Minibinder variants against a DUF3703 domain-containing protein

The target was a DUF3703 domain-containing protein from Alphaproteobacteria.

Target sequence: MLDRRQAAGLIAAEMTHYRAARRAGDYPAAWRALERAHIVAQPFFGIHLSSHGHMLGFAMALGDWREAAGQIFRLALVPLGSLTGRIPAGNSGRARVSAFQPMAIPSDLAAAMSRRDKQMTGR

Starting minibinder sequence: PSPYELLAIVKGIALKAYAVVAELIRVRSGGNEELVERFVRASKEAVETNESDYLEMVRAKEAAEAQQ

Predicted starting complex, target first:
Amino acid sequence: MLDRRQAAGLIAAEMTHYRAARRAGDYPAAWRALERAHIVAQPFFGIHLSSHGHMLGFAMALGDWREAAGQIFRLALVPLGSLTGRIPAGNSGRARVSAFQPMAIPSDLAAAMSRRDKQMTGR
Amino acid sequence: PSPYELLAIVKGIALKAYAVVAELIRVRSGGNEELVERFVRASKEAVETNESDYLEMVRAKEAAEAQQ
């Protein structure tokens, strides 16, 4: 299991990717970075909330009201997931995906999460 | 609380947040009612979709538990 500091490091890398993609106008890549950050953030209440905040902000900037409204609902759901312990692993966090559906973690992200976990355990 | 009570709480929070955001859109857009209406419609769809997905999950778990 990643600790909070390891998760923050992985998320920071994805946020760098997000900002670069957004500047380049590559909105699919920008969303992919935010989705990957959400997957890592899910176990950590505050980081999970922040992840949805970033998605909301991007949706608002794009004028994507369906996504924005979905992200607002997701923000209300975060406490529910924390209270029930029902956090679907690998969920992208996007509005059009069920908030309760487990999804496959991208293989490169899963490898990165594994390497950091093993590295911390070995230290 | 029961799964149904938790849903009611989350819906209540979301509906209050939607009301606030709709008003902020109205103020920031100088009274653009078309924009406000688009957001309100999106918020109603978000509530309906998330409620349906949540209840589907709850009912599936209840059915699985009854089979045990």

All structures and binding effects described here were computed, and none was measured.

The first variant carried p.Tyr18Leu in helix 1 of the binder, and its predicted affinity decreased sharply from that of the starting design, its parent. Tyr18 had hydrogen-bonded to the backbone of target Ala69 and packed against target Ala69 and Ile72. With leucine, no reliable complex could be modelled. Leucine is shorter and has no side-chain hydrogen-bond donor, so the loss of reach, of the bond or of both may have been responsible.

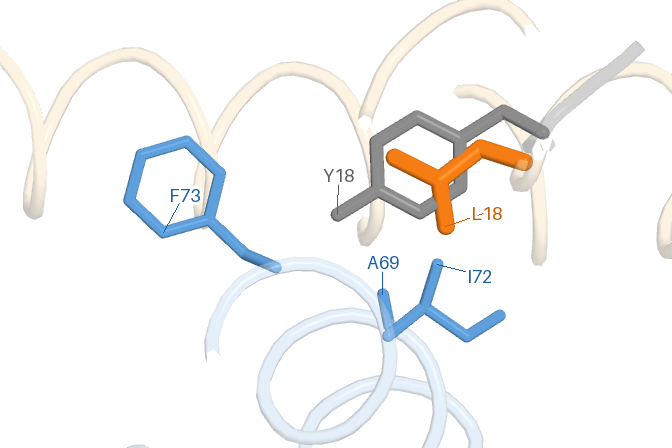
The p.Tyr18Leu site, with the old side chain in gray, the new one in orange and target Ala69, Ile72 and Phe73 in blue. Only one of the repeated predictions is pictured each time, with dashes for its possible hydrogen bonds; the description keeps to bonds found in a majority of the models.

The mutation p.Val10Met, also in helix 1, was predicted to weaken binding. Val10 had nestled among target Phe73, Ala76, Leu77 and Leu80, whereas methionine touched only Leu80. A new contact between binder Met57 and target Arg86 did not make up the difference. This hydrophobic stretch of target helix seemed to suit a compact, branched side chain better than a long, flexible one.

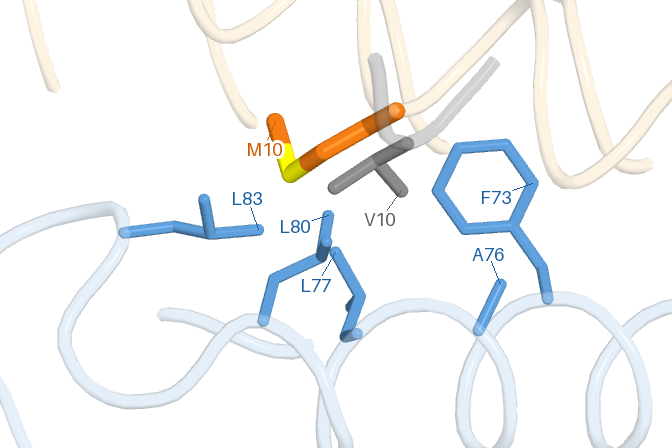
The p.Val10Met site with target Phe73, Ala76, Leu77, Leu80 and Leu83.

With p.Tyr18Ile, the design was predicted to bind far worse than the parent, and its placement on the target became uncertain. Like leucine, isoleucine removed both the ring that lay against target Ala69 and Ile72 and the bond to the Ala69 backbone. Hydrophobicity alone was apparently not enough here.

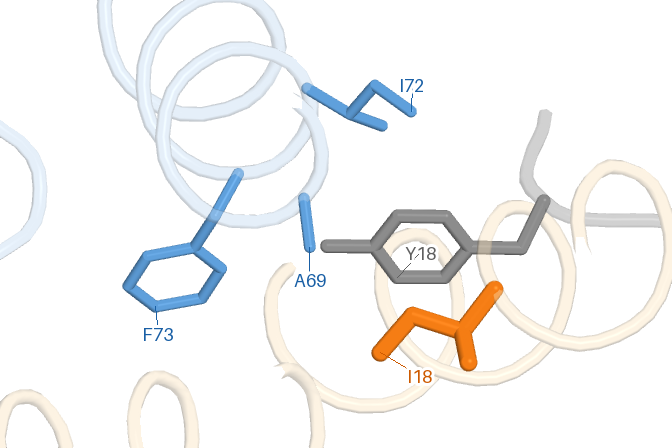
Close-up of p.Tyr18Ile beside target Ala69, Ile72 and Phe73.

Further along helix 1, p.Val21Ile decreased predicted affinity. Isoleucine met target Ile72 just as valine had, but binder Ile13 lost its contact with target Ala76. The extra carbon may have nudged the helix away from a surface that valine already fitted closely.

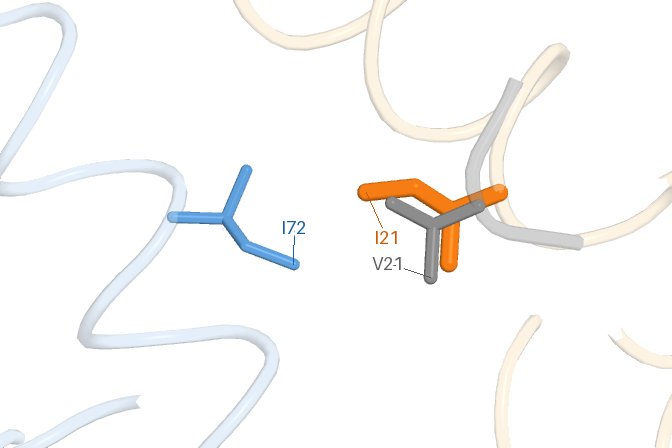
The p.Val21Ile site and target Ile72.

In helix 2, p.Leu35Ile was predicted to strengthen binding. Both side chains rested against target Trp65, and elsewhere binder Glu45 gained a salt bridge with target Arg66. Moving the branch closer to the backbone may have changed how the helix settled against the indole ring, bringing the charged pair together. This variant became the parent.

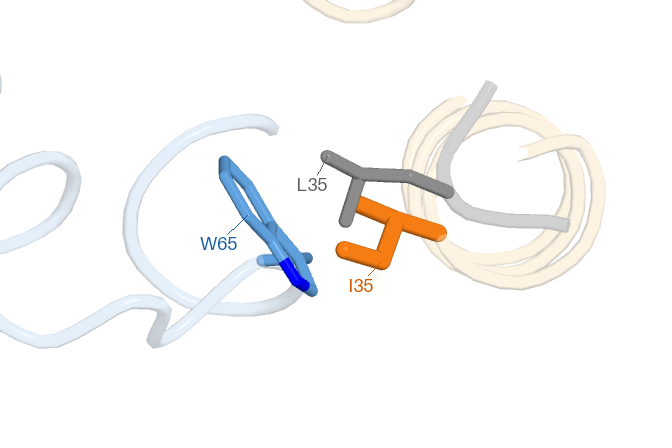
Close-up of p.Leu35Ile with target Trp65.

Adding p.Ala42Gly to the new parent caused a large decrease in predicted affinity. The methyl group of Ala42, in helix 2, had fitted against target Trp65 and Arg66, and without it no dependable binding mode emerged. Glycine removes that packing and also tends to destabilize helices, so either effect could have contributed.

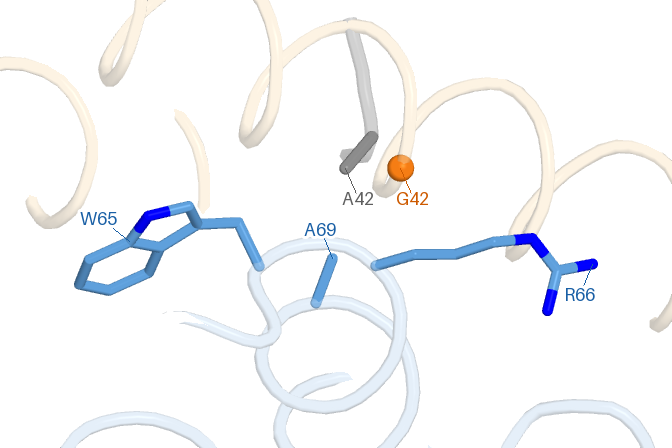
The p.Ala42Gly site with target Trp65, Arg66 and Ala69.

The p.Tyr18Phe variant was predicted to bind much worse and could not be placed on the target with confidence. Phenylalanine retained the aromatic ring that had covered target Ala69 and Ile72 and lacked only the hydroxyl. Together with the leucine and isoleucine results, this pointed to the hydrogen bond with the Ala69 backbone as an anchor of the modelled interface.

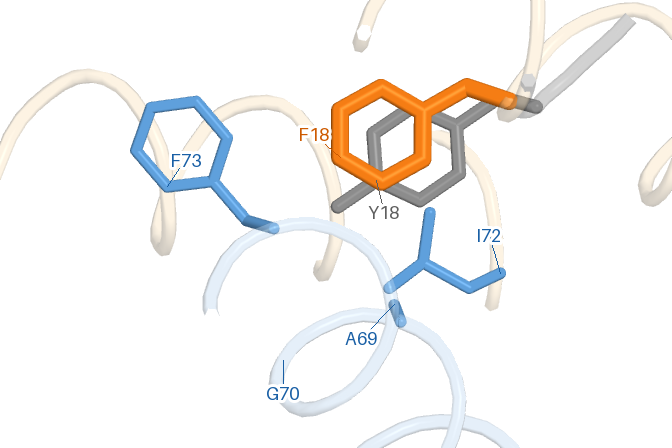
Close-up of p.Tyr18Phe with target Ala69, Gly70, Ile72 and Phe73.

In helix 2, p.Val47Phe was predicted to weaken binding greatly. Val47 had been one of the binder residues surrounding target Phe73. Although aromatic rings often pair well, this variant gave no trustworthy complex, perhaps because a space that fitted valine had no room for a ring.

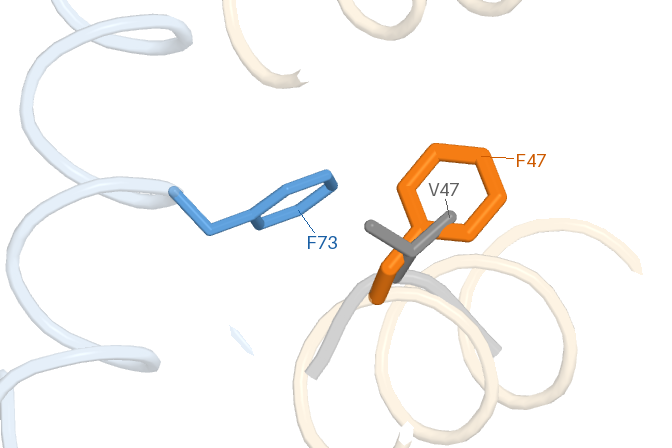
The p.Val47Phe site beside target Phe73.

The mutation p.Val10Ile left predicted affinity essentially unchanged. Isoleucine kept the contacts with target Phe73, Ala76 and Leu77 and lost the one with Leu80, the reverse of the methionine pattern. This suggested that a beta-branched side chain suited the site and that reaching Leu80 from here mattered less. The parent kept Val10.

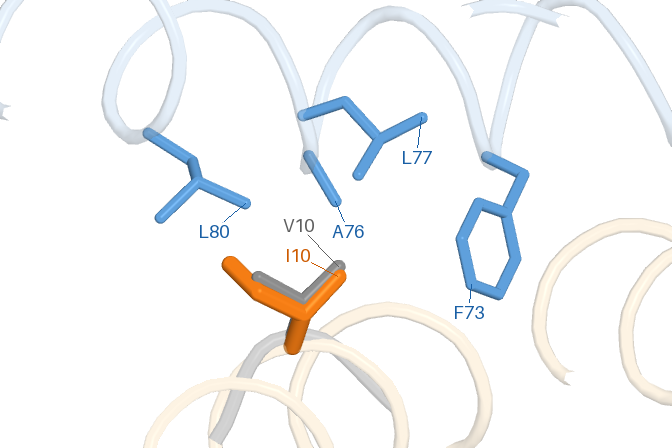
Close-up of p.Val10Ile with target Phe73, Ala76, Leu77 and Leu80.

Near the end of helix 2, p.Lys61Arg increased predicted affinity. In the parent, Lys61 lay close to the similarly charged Arg86 of a target loop. Arginine kept that positive charge but also packed against Arg86, while the salt bridge from binder Glu45 to target Arg66 disappeared. Flat guanidinium groups can stack despite their like charges, which may explain the benefit. The mutation was carried forward alongside p.Leu35Ile.

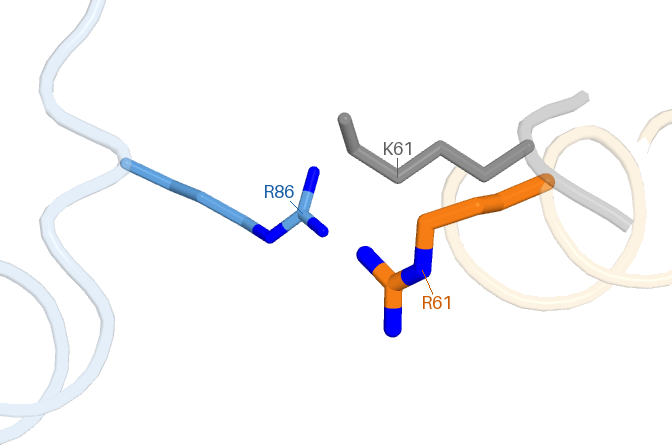
The p.Lys61Arg site and target Arg86.

With p.Ile13Ala in helix 1, the design was predicted to bind about as well as the parent. Ile13 had leaned on target Ala76, whereas alanine only grazed it. That contact therefore seemed to contribute little, which also made its loss an unlikely full explanation for the p.Val21Ile result. The mutation was not retained.

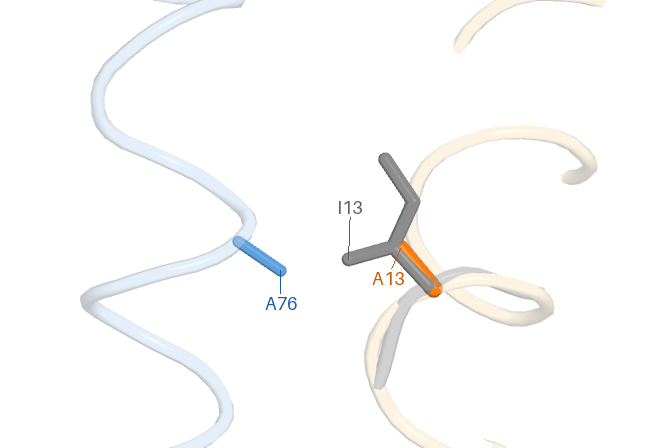
Close-up of p.Ile13Ala beside target Ala76.

The helix 2 mutation p.Asn50Tyr decreased predicted affinity steeply. Asn50 had lain against target Phe73, and the tyrosine variant had no well-defined bound position. As with p.Val47Phe, a likely reason was crowding from a large ring introduced next to Phe73.

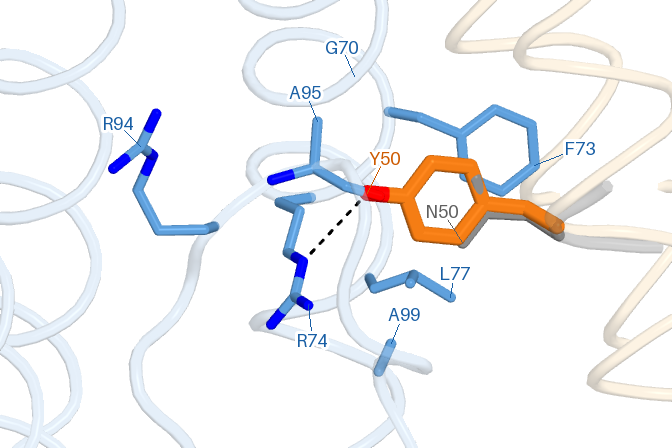
The p.Asn50Tyr site among target residues including Gly70, Phe73, Arg74 and Leu77.

In helix 1, p.Ile25Tyr was predicted to weaken binding severely. Tyrosine still met target Met60 and Trp65, as isoleucine had. Elsewhere, binder Phe39 lost contact with Trp65, and binder Glu45 regained its salt bridge with target Arg66. The larger, more polar side chain may have disturbed the packing around Trp65, although these modest changes did not account well for so large an effect.

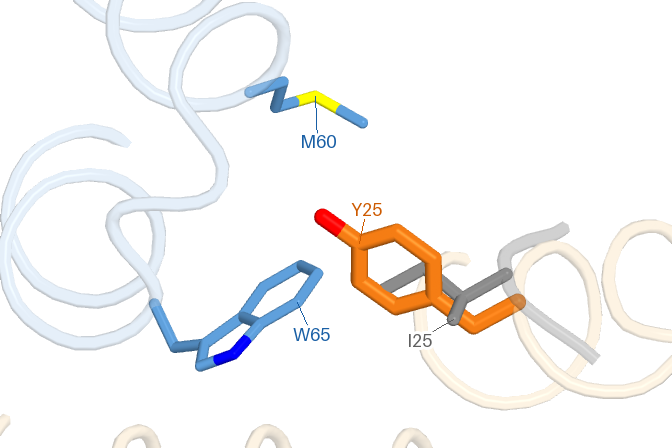
Close-up of p.Ile25Tyr with target Met60 and Trp65.

The p.Ala14Tyr variant was predicted to bind far worse than the parent. Ala14 had faced target Phe73 from helix 1, and with tyrosine there the complex could no longer be modelled reliably. An alanine at an interface often marks a place where the chains approach closely, so the ring probably obstructed that approach.

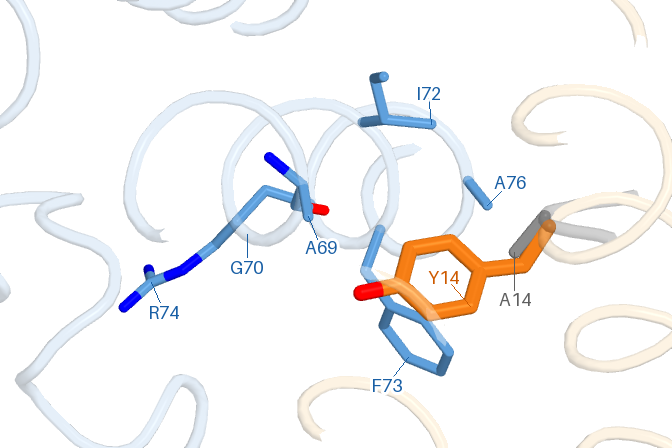
The p.Ala14Tyr variant laid onto the parent's pose, with target residues including Ala69, Ile72, Phe73 and Ala76.

With p.Thr49Lys in helix 2, predicted affinity increased. Thr49 had made no consistent contact with the target, but lysine reached a target loop, packing against Arg96 and hydrogen-bonding to its backbone. Target Arg66 also gained packing from binder Ala42 and a salt bridge with binder Glu45, while binder Arg38 lost contact with target Trp65. Lysine's length plausibly let its amine reach a backbone carbonyl, a suitable partner even on a positively charged residue. This variant became the parent.

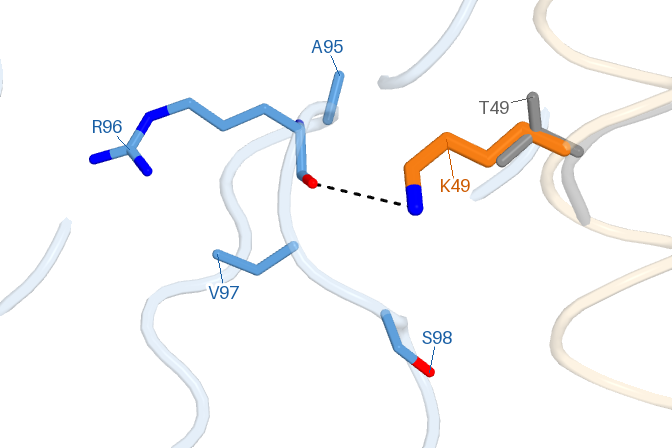
The p.Thr49Lys site with target Ala95, Arg96, Val97 and Ser98.

Also in helix 2, p.Met57Tyr made no appreciable difference to predicted affinity. Tyrosine took over methionine's packing against target Phe100, and binder Arg38 regained contact with target Trp65. This loop site appeared to have room for a ring without favoring one, and the parent kept Met57.

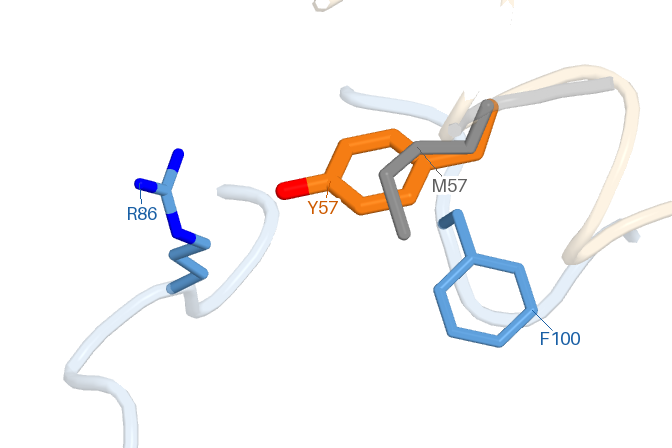
Close-up of p.Met57Tyr with target Arg86 and Phe100.

When p.Tyr18Ile was tried again, now on the parent carrying Ile35, Lys49 and Arg61, it was once more predicted to weaken binding drastically. Tyr18 had still been bonded to the backbone of target Ala69 and seated against Ala69 and Ile72, and its replacement left no credible bound model. The gains in helix 2 evidently could not compensate.

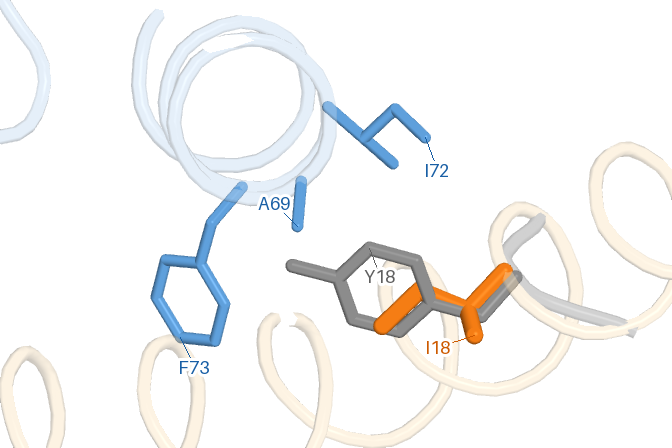
The p.Tyr18Ile site in the later parent, with target Ala69, Ile72 and Phe73.

The best design overall combined p.Leu35Ile, p.Thr49Lys and p.Lys61Arg. It was predicted to bind far better than the starting design, and its interface was modelled with confidence.

Final minibinder sequence: PSPYELLAIVKGIALKAYAVVAELIRVRSGGNEEIVERFVRASKEAVEKNESDYLEMVRAREAAEAQQ

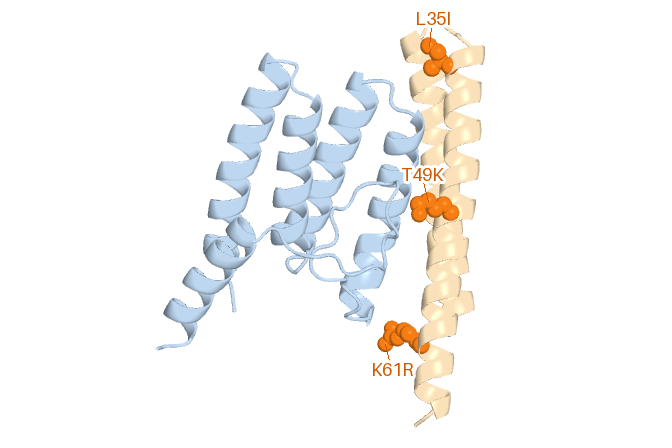
The whole final complex, with the target in pale blue, the binder in pale orange and the side chains changed from the start as orange spheres.

Overall, the predictions favored a pair of binder helices fitted closely over the target's hydrophobic helical surface from Trp65 to Leu80. Binder position 18 needed tyrosine, most likely for its bond to the backbone of target Ala69. Around target Phe73, the favored binder residues were compact: valine or isoleucine at 10, alanine at 14, valine at 47 and asparagine at 50. Binder Val21 suited target Ile72, while binder Ile25, Ile35 and Ala42 suited target Trp65, which the unvaried Phe39 also contacted. Toward the target's loops, long basic side chains were favored, with binder Lys49 reaching the Arg96 backbone and binder Arg61 lying against Arg86. Binder positions 13 and 57 tolerated the substitutions tried. The predictions argued against removing the Tyr18 hydroxyl, placing aromatic rings at binder positions 14, 25, 47 or 50, using methionine at 10 or isoleucine at 21, and trimming Ala42 to glycine.